# Reading a nanobody interface on a Nudix hydrolase

The surface this nanobody covers combines strands, their neighbouring loops and one side of a helix. It belongs to the target, a Nudix hydrolase domain-containing protein from Actinomycetota.

Target sequence: MDPEAPEPVRCVGGIVHDADGRLLLVLRANDPGRGQWSLPGGKVEPGETDAEAVSREMSEETGLLVRPGALAGTVVRGPFEIHDYFCTIADGDPRPGDDALAVRWVDAREYASLEQSGALVADLTTALRDWNALPRRL

Starting nanobody: QLQLVESGGGLVQAGGSMRLSCAASGSISISLDGWHRQAPGKQRELVAAIRNGKIVADDSVKGRFTISRDNTKNTVYLQMNSLKVEDTAVYYCARLPLDTRPLRYYWGQGTQVTVSS

Co-folded model of the target and the binder:
Amino acid sequence: MDPEAPEPVRCVGGIVHDADGRLLLVLRANDPGRGQWSLPGGKVEPGETDAEAVSREMSEETGLLVRPGALAGTVVRGPFEIHDYFCTIADGDPRPGDDALAVRWVDAREYASLEQSGALVADLTTALRDWNALPRRL
Amino acid sequence: QLQLVESGGGLVQAGGSMRLSCAASGSISISLDGWHRQAPGKQRELVAAIRNGKIVADDSVKGRFTISRDNTKNTVYLQMNSLKVEDTAVYYCARLPLDTRPLRYYWGQGTQVTVSS
């Protein structure tokens, strides 16, 4: 890292699949990924661990109470460094919070349609494929 | 199938104003509605989107462009003020029904906006 470069903004995301293999995606109201579909998530706040930030962001954006699990991996998008964690649902059904324009369970066909439309954040498909986290059912 | 009709484009001098319209041929009750643009040699980019009163806009157009929706006419508008030469592009209406399956964007045919100096 160039010592004169600004420090990256640490972010987290949550990877959630339902029983049918659909992937939870949000349409972002804020950066990173404003106006595009991505994993739910956001900036880590001062004093938070990644797990705390994932739990908070999932509640804020989707209304879900989740259990963060293993780190799937890290994606860099502009000034943002995003650490994505596999999650399971502890409680709730997803609905858009104040920081999201939409929240949807997305199957493989729908995912492909979003990708073809250019509606997904950059590099999302590559990351999900590498992590074996793409939607699994039509 | 949902079809979109865009109107309102054309030639305008820098500093001028223009309003784009996007009417849907069918009923859309719950949707994300937006405008994208593509300048020559560049990728298509989001300009502004609206859902249930919630608005996002690209930083380059904040304060100059306003998106709105008229539910009775099933029409989305983009009011563009203080236009700059850099706003020259083909503008596309994009509408995403959120209460139906499959989850799929519908795109207009595009309308040219040319801003002259």

All structures here are predictions, and all outcomes are computed from their interfaces rather than measured. Each mutant is built on the running best and compared with it. Numbering is sequential along each chain, and CDR1 to CDR3 are the nanobody's binding loops.

## 1. V56Y+L103W

Q: Binder V56 (CDR2) rests on target A29, R34 and L101, and binder L103 (CDR3) on target W37, R104, E110 and L114. What do two large aromatics do here?

A: The mutant ranks worse, with no reliable placement on the target. Crowding at either site could be responsible.

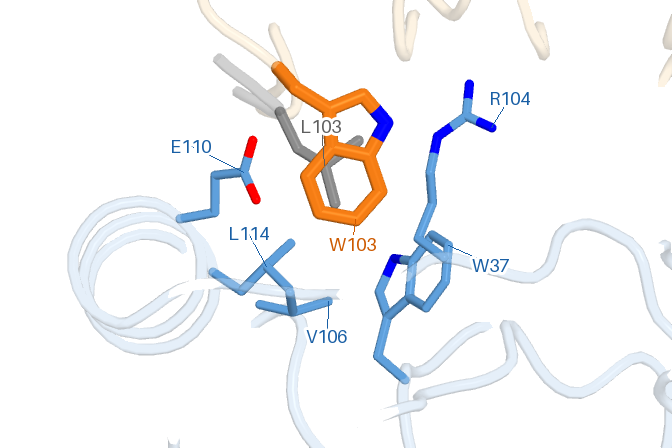
L103W beside target W37, R104, E110 and L114, with the old side chain gray, the new one orange and target residues blue. The close-ups each come from a single predicted structure, whose polar contacts are dashed; the discussion ignores those that don't recur across predictions.

## 2. Y105H

Q: Binder Y105 (CDR3) hydrogen-bonds to target W37 and touches L114 and A119. How does histidine compare?

A: The modelled interface improves, and Y105H is kept. Histidine retains the W37 bond and meets target L27. Contacts also shift elsewhere, leaving the cause unclear.

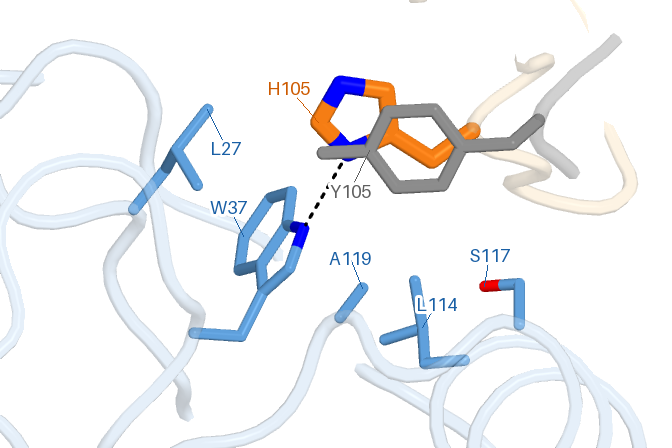
Y105H among target L27, W37, L114 and A119.

## 3. L96Y

Q: Binder L96 (CDR3) lies against target W37. What happens with tyrosine?

A: It ranks far worse, and no dependable pose emerges. The site may not accommodate a bulky ring with a polar tip.

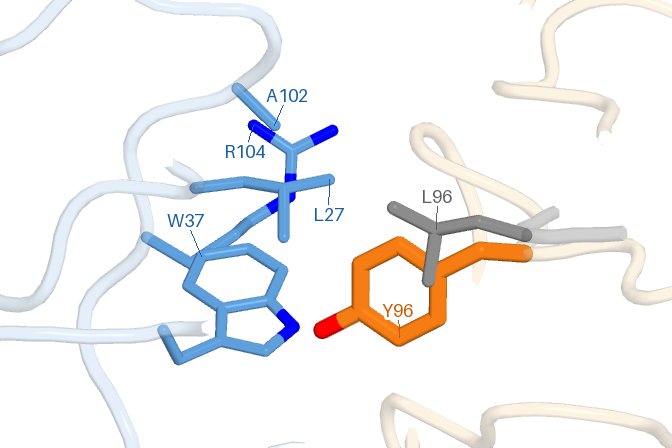
L96Y near target L27, W37, A102 and R104.

## 4. L32F

Q: Binder L32 (CDR1) touches target L101. How does phenylalanine fare?

A: Computed binding goes up, and L32F joins the running best. The ring reaches both target L27 and L101, probably covering more nonpolar surface.

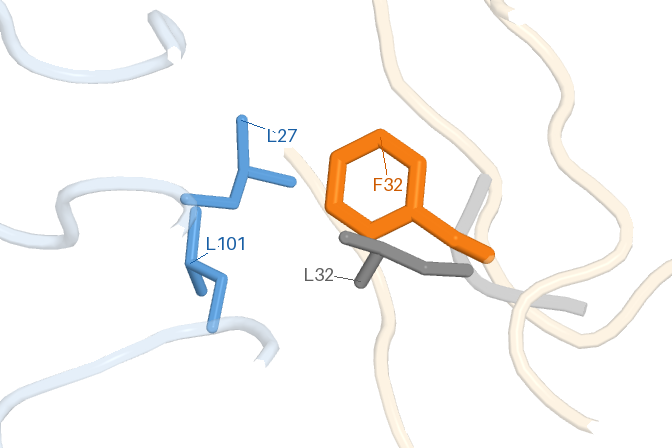
L32F beside target L27 and L101.

## 5. A57Y

Q: Binder A57 (CDR2) has no consistent target contact. What does tyrosine bring?

A: The modelled interface deteriorates sharply. Tyrosine only grazes target R34, while binder R51 loses its bond to target L101 and binder L98 leaves target W37 and A102. The cost seems indirect.

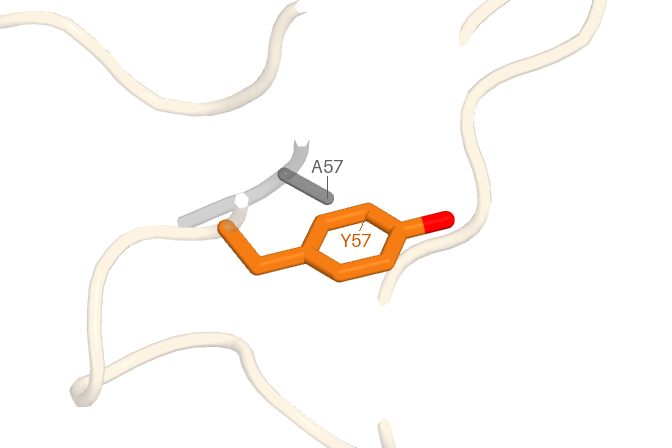
A57Y, with no target residue close enough to draw.

## 6. R101P

Q: Binder R101 (CDR3), though near target R22, forms salt bridges with target D107 and E110 and hydrogen-bonds to the target's W105 backbone. What follows from proline?

A: The mutation is expected to reduce affinity greatly, and the pose becomes uncertain. Proline cannot form those bridges and may also distort the loop.

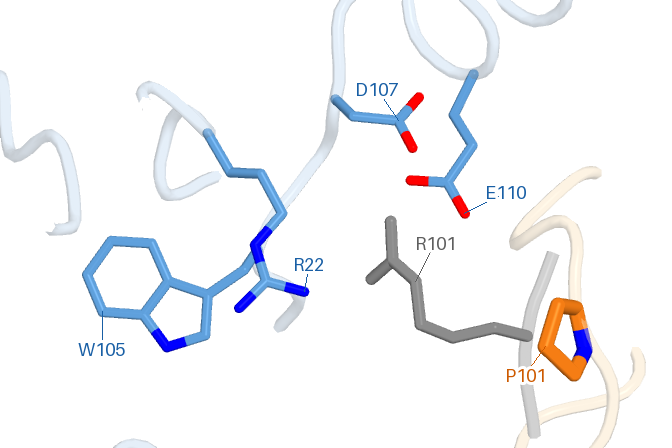
R101P laid onto the earlier pose, near target R22, W105, D107 and E110.

## 7. R51M

Q: Binder R51 (CDR2) hydrogen-bonds to the backbone of target L101. How does methionine compare?

A: Computed binding goes down steeply. Methionine touches L101, but its side chain cannot donate a hydrogen bond. That likely matters, as may bonds lost between CDR3 and target W37 and S113.

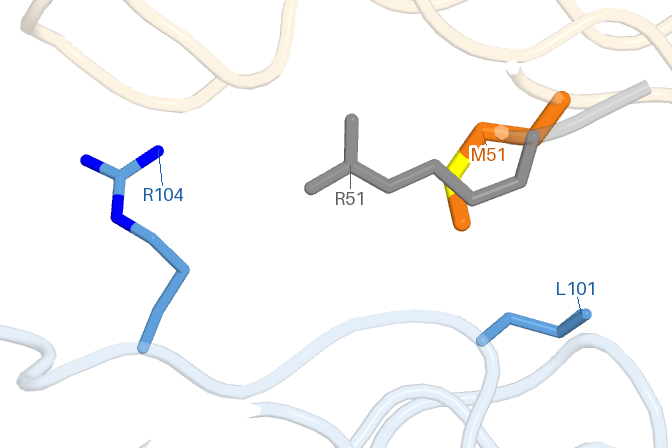
R51M beside target L101 and R104.

## 8. L96K

Q: Binder L96 still sits against target W37. What does lysine do?

A: This mutant ranks far worse and cannot be placed with confidence. Burying a charge beside tryptophan, near the positive target R104, is probably costly.

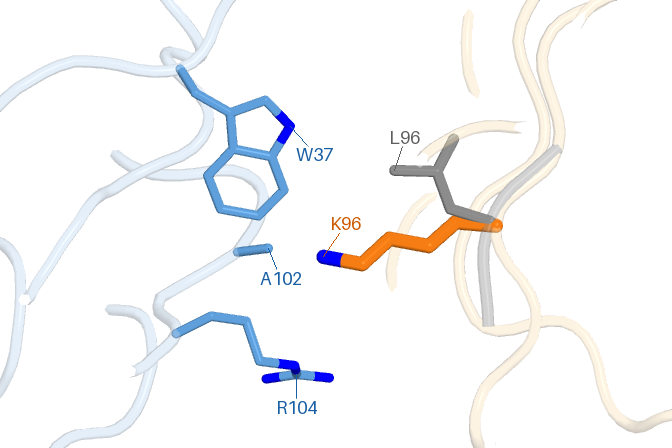
L96K laid onto the earlier pose, near target W37, A102 and R104.

## 9. K54Y+L98Q

Q: Binder K54 (CDR2) brushes target D98. Binder L98 (CDR3) contacts target W37 and A102, with a backbone hydrogen bond to target R104. How does the pair fare?

A: The modelled interface deteriorates. Tyrosine bonds to the D98 backbone, but glutamine only skims target R104. Lost nonpolar packing is a plausible cause, though neither mutation is tested alone.

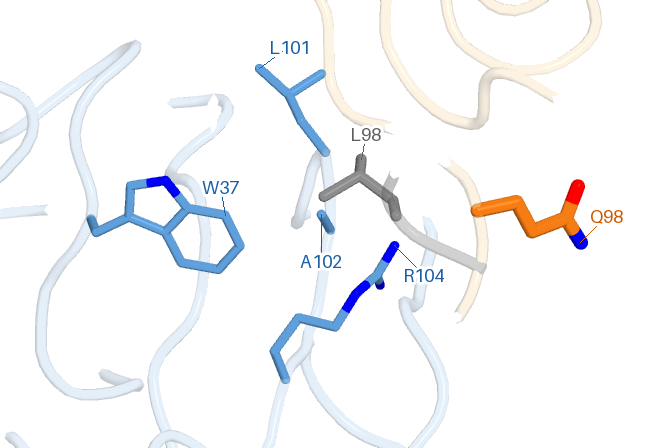
L98Q near target W37, L101, A102 and R104.

## 10. I30D+H105Y

Q: Binder I30 (CDR1) has no lasting target contact, while binder H105 bonds to target W37 and touches A119. What do aspartate and a restored tyrosine do?

A: The pair is predicted to boost binding, and both are kept. Tyrosine touches target A119, bonds to the target's G35 backbone and makes a backbone hydrogen bond with target S117. Aspartate finds no steady partner. Since histidine outranks tyrosine in mutant 2, the contacts do not settle the credit.

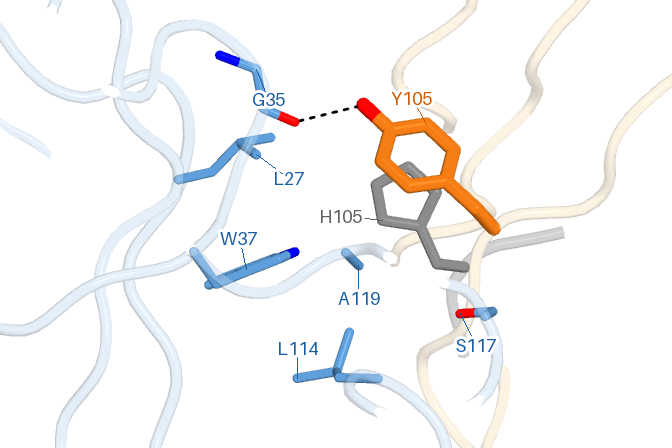
H105Y among target G35, W37, S117 and A119.

## 11. Y105F

Q: Binder Y105 now engages target G35, S117 and A119. What happens without its hydroxyl?

A: Computed binding holds about level, so tyrosine stays. Phenylalanine loses the G35 bond but keeps the other contacts, suggesting that the hydroxyl adds little.

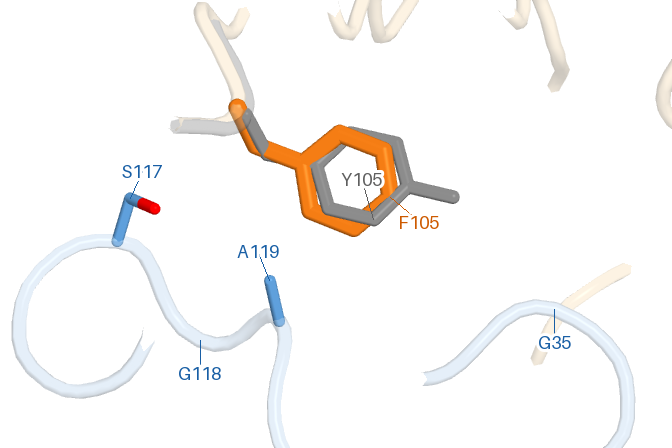
Y105F beside target G35, S117, G118 and A119.

## 12. L96E+L103Y

Q: Binder L96 touches target L27 and W37, and binder L103 lies on target W37, R104 and L114. How do glutamate and tyrosine compare?

A: They rank far worse. Glutamate bonds to W37 and forms a salt bridge with target R104, while tyrosine meets target E110 but misses W37 and L114. The new polar contacts may not repay burying a charge and losing leucine's packing.

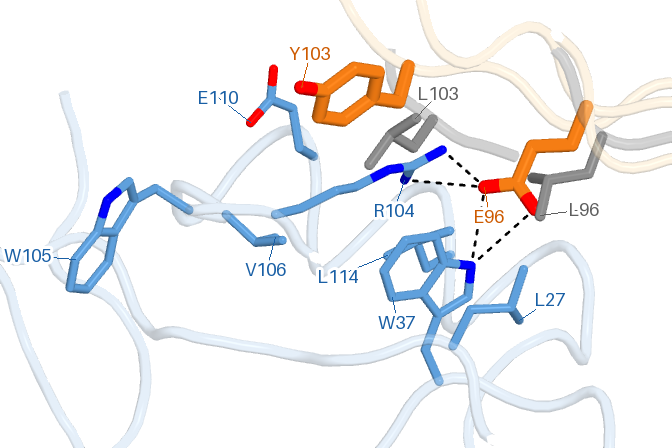
L96E+L103Y among target L27, W37, R104, E110 and L114.

## 13. K54S+L103W

Q: Binder K54 bonds to the backbone of target D98 and touches L101, while binder L103 spans target W37, R104 and L114. What if one shrinks and the other grows?

A: The combination is predicted to diminish binding severely. Serine makes no stable contact, and tryptophan trades target W37 and L114 for E110. Either loss could contribute.

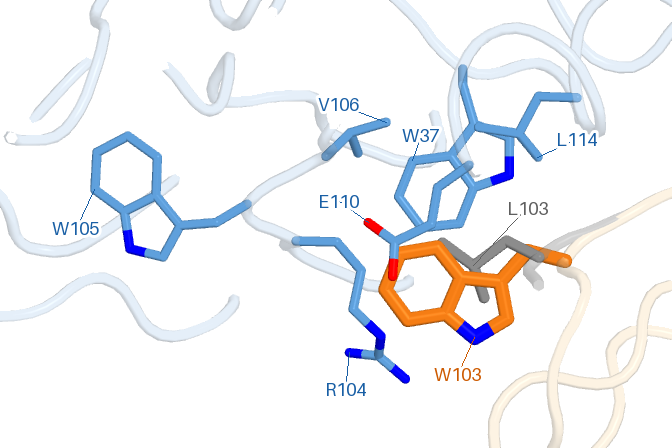
L103W near target W37, R104, E110 and L114.

## 14. L103F

Q: Besides that packing, binder L103 makes a backbone hydrogen bond with target S113. What does phenylalanine change?

A: The ranking is about the same, and leucine stays. The ring loses that bond but keeps target W37, R104 and L114 and adds E110. Preserved nonpolar packing may explain the tolerance.

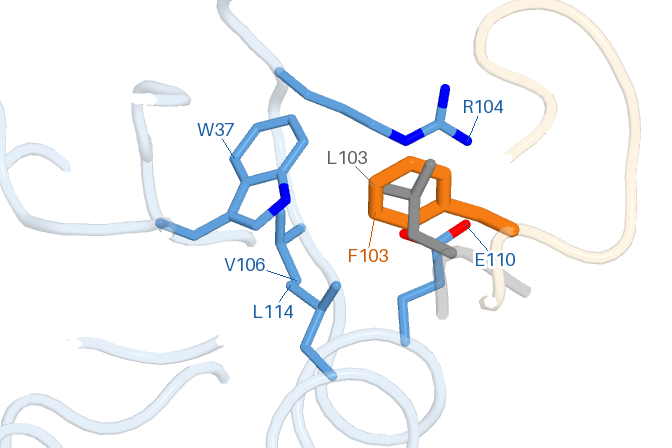
L103F among target W37, R104, E110 and L114.

## 15. L98F

Q: Binder L98 touches target W37 and A102 and has a backbone bond with target R104. How does phenylalanine fare here?

A: It is expected to enhance affinity greatly and enters the running best. The ring lies against all three residues, and binder Y105 regains its bond to target W37. A broad, flat face probably suits the tryptophan and arginine.

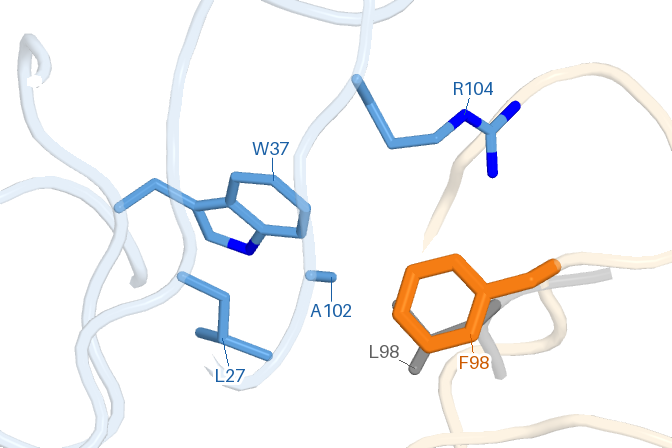
L98F beside target L27, W37, A102 and R104.

## 16. F32H+F98Y

Q: Binder F32 covers target L27 and L101, and binder F98 covers target W37, A102 and R104. What do more polar rings do?

A: Computed binding goes down sharply, with no trustworthy pose. One or both sites likely need a nonpolar ring.

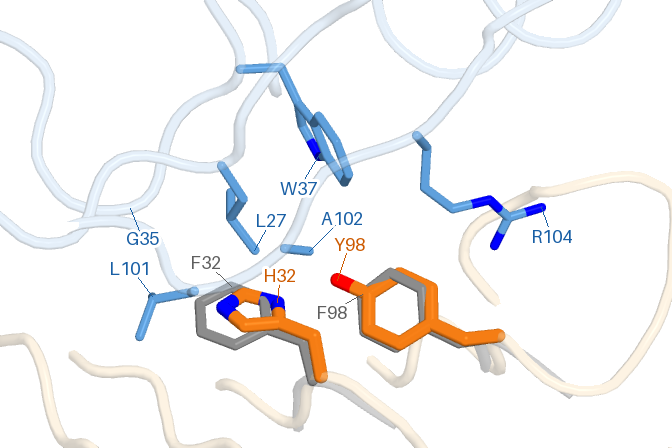
F32H+F98Y near target L27, W37, L101, A102 and R104.

## 17. V56I

Q: Binder V56 rests on target A29 and R34. What does one more carbon do?

A: The mutant ranks far worse. Isoleucine keeps R34 but exchanges A29 for target L101. The fit may be tight, though the contacts hardly explain so large an effect.

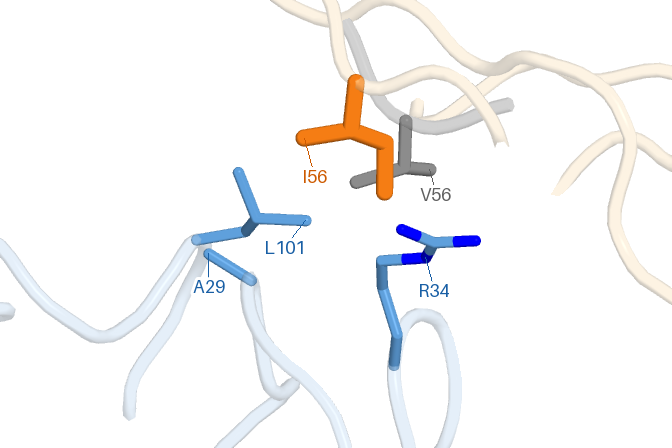
V56I among target A29, R34 and L101.

## 18. L96F

Q: Binder L96 contacts target W37. How does phenylalanine compare?

A: The modelled interface deteriorates. The ring keeps W37 and reaches target L114, but binder V56 leaves target A29 and binder D59 loses its salt bridge with target R34. The extra bulk may shift the nanobody.

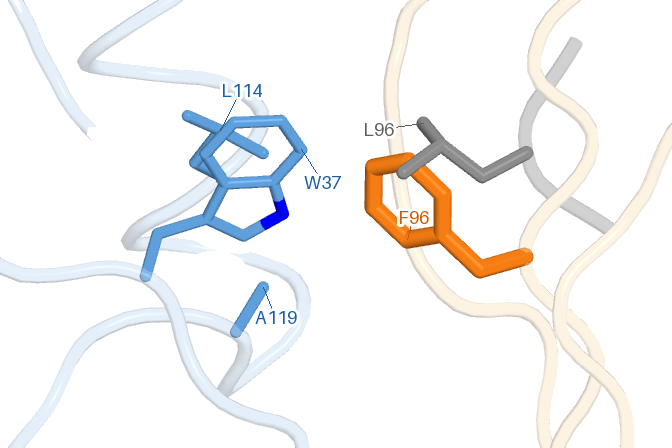
L96F beside target W37, L114 and A119.

## What this target wants

The overall best is mutant 15, which ranks far better than the start. It carries I30D+L32F+L98F, with position 105 back to tyrosine.

Final nanobody: QLQLVESGGGLVQAGGSMRLSCAASGSISDSFDGWHRQAPGKQRELVAAIRNGKIVADDSVKGRFTISRDNTKNTVYLQMNSLKVEDTAVYYCARLPFDTRPLRYYWGQGTQVTVSS

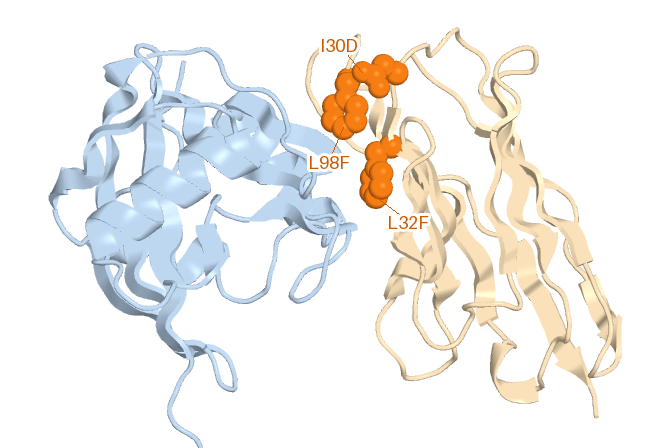
The final complex, with the target pale blue, the binder pale orange and side chains that differ from the start as orange spheres.

The predictions favor a nonpolar core around target W37: binder leucine at 96, phenylalanine at 98, and leucine or phenylalanine at 103. Phenylalanine at binder 32 extends this cover to target L27 and L101, while binder 105 accepts several aromatic rings.

Around that core, they favor binder R51 bonding to the target's L101 backbone, binder R101 pairing with target D107 and E110, and a compact valine at binder 56.

On the binder, they disfavor charge or rings at 96, extra bulk at 56 or 57, and replacing either arginine. Polar groups at 32 or 98, and tyrosine or tryptophan at 103, also look unfavorable, although that evidence comes only from paired mutations.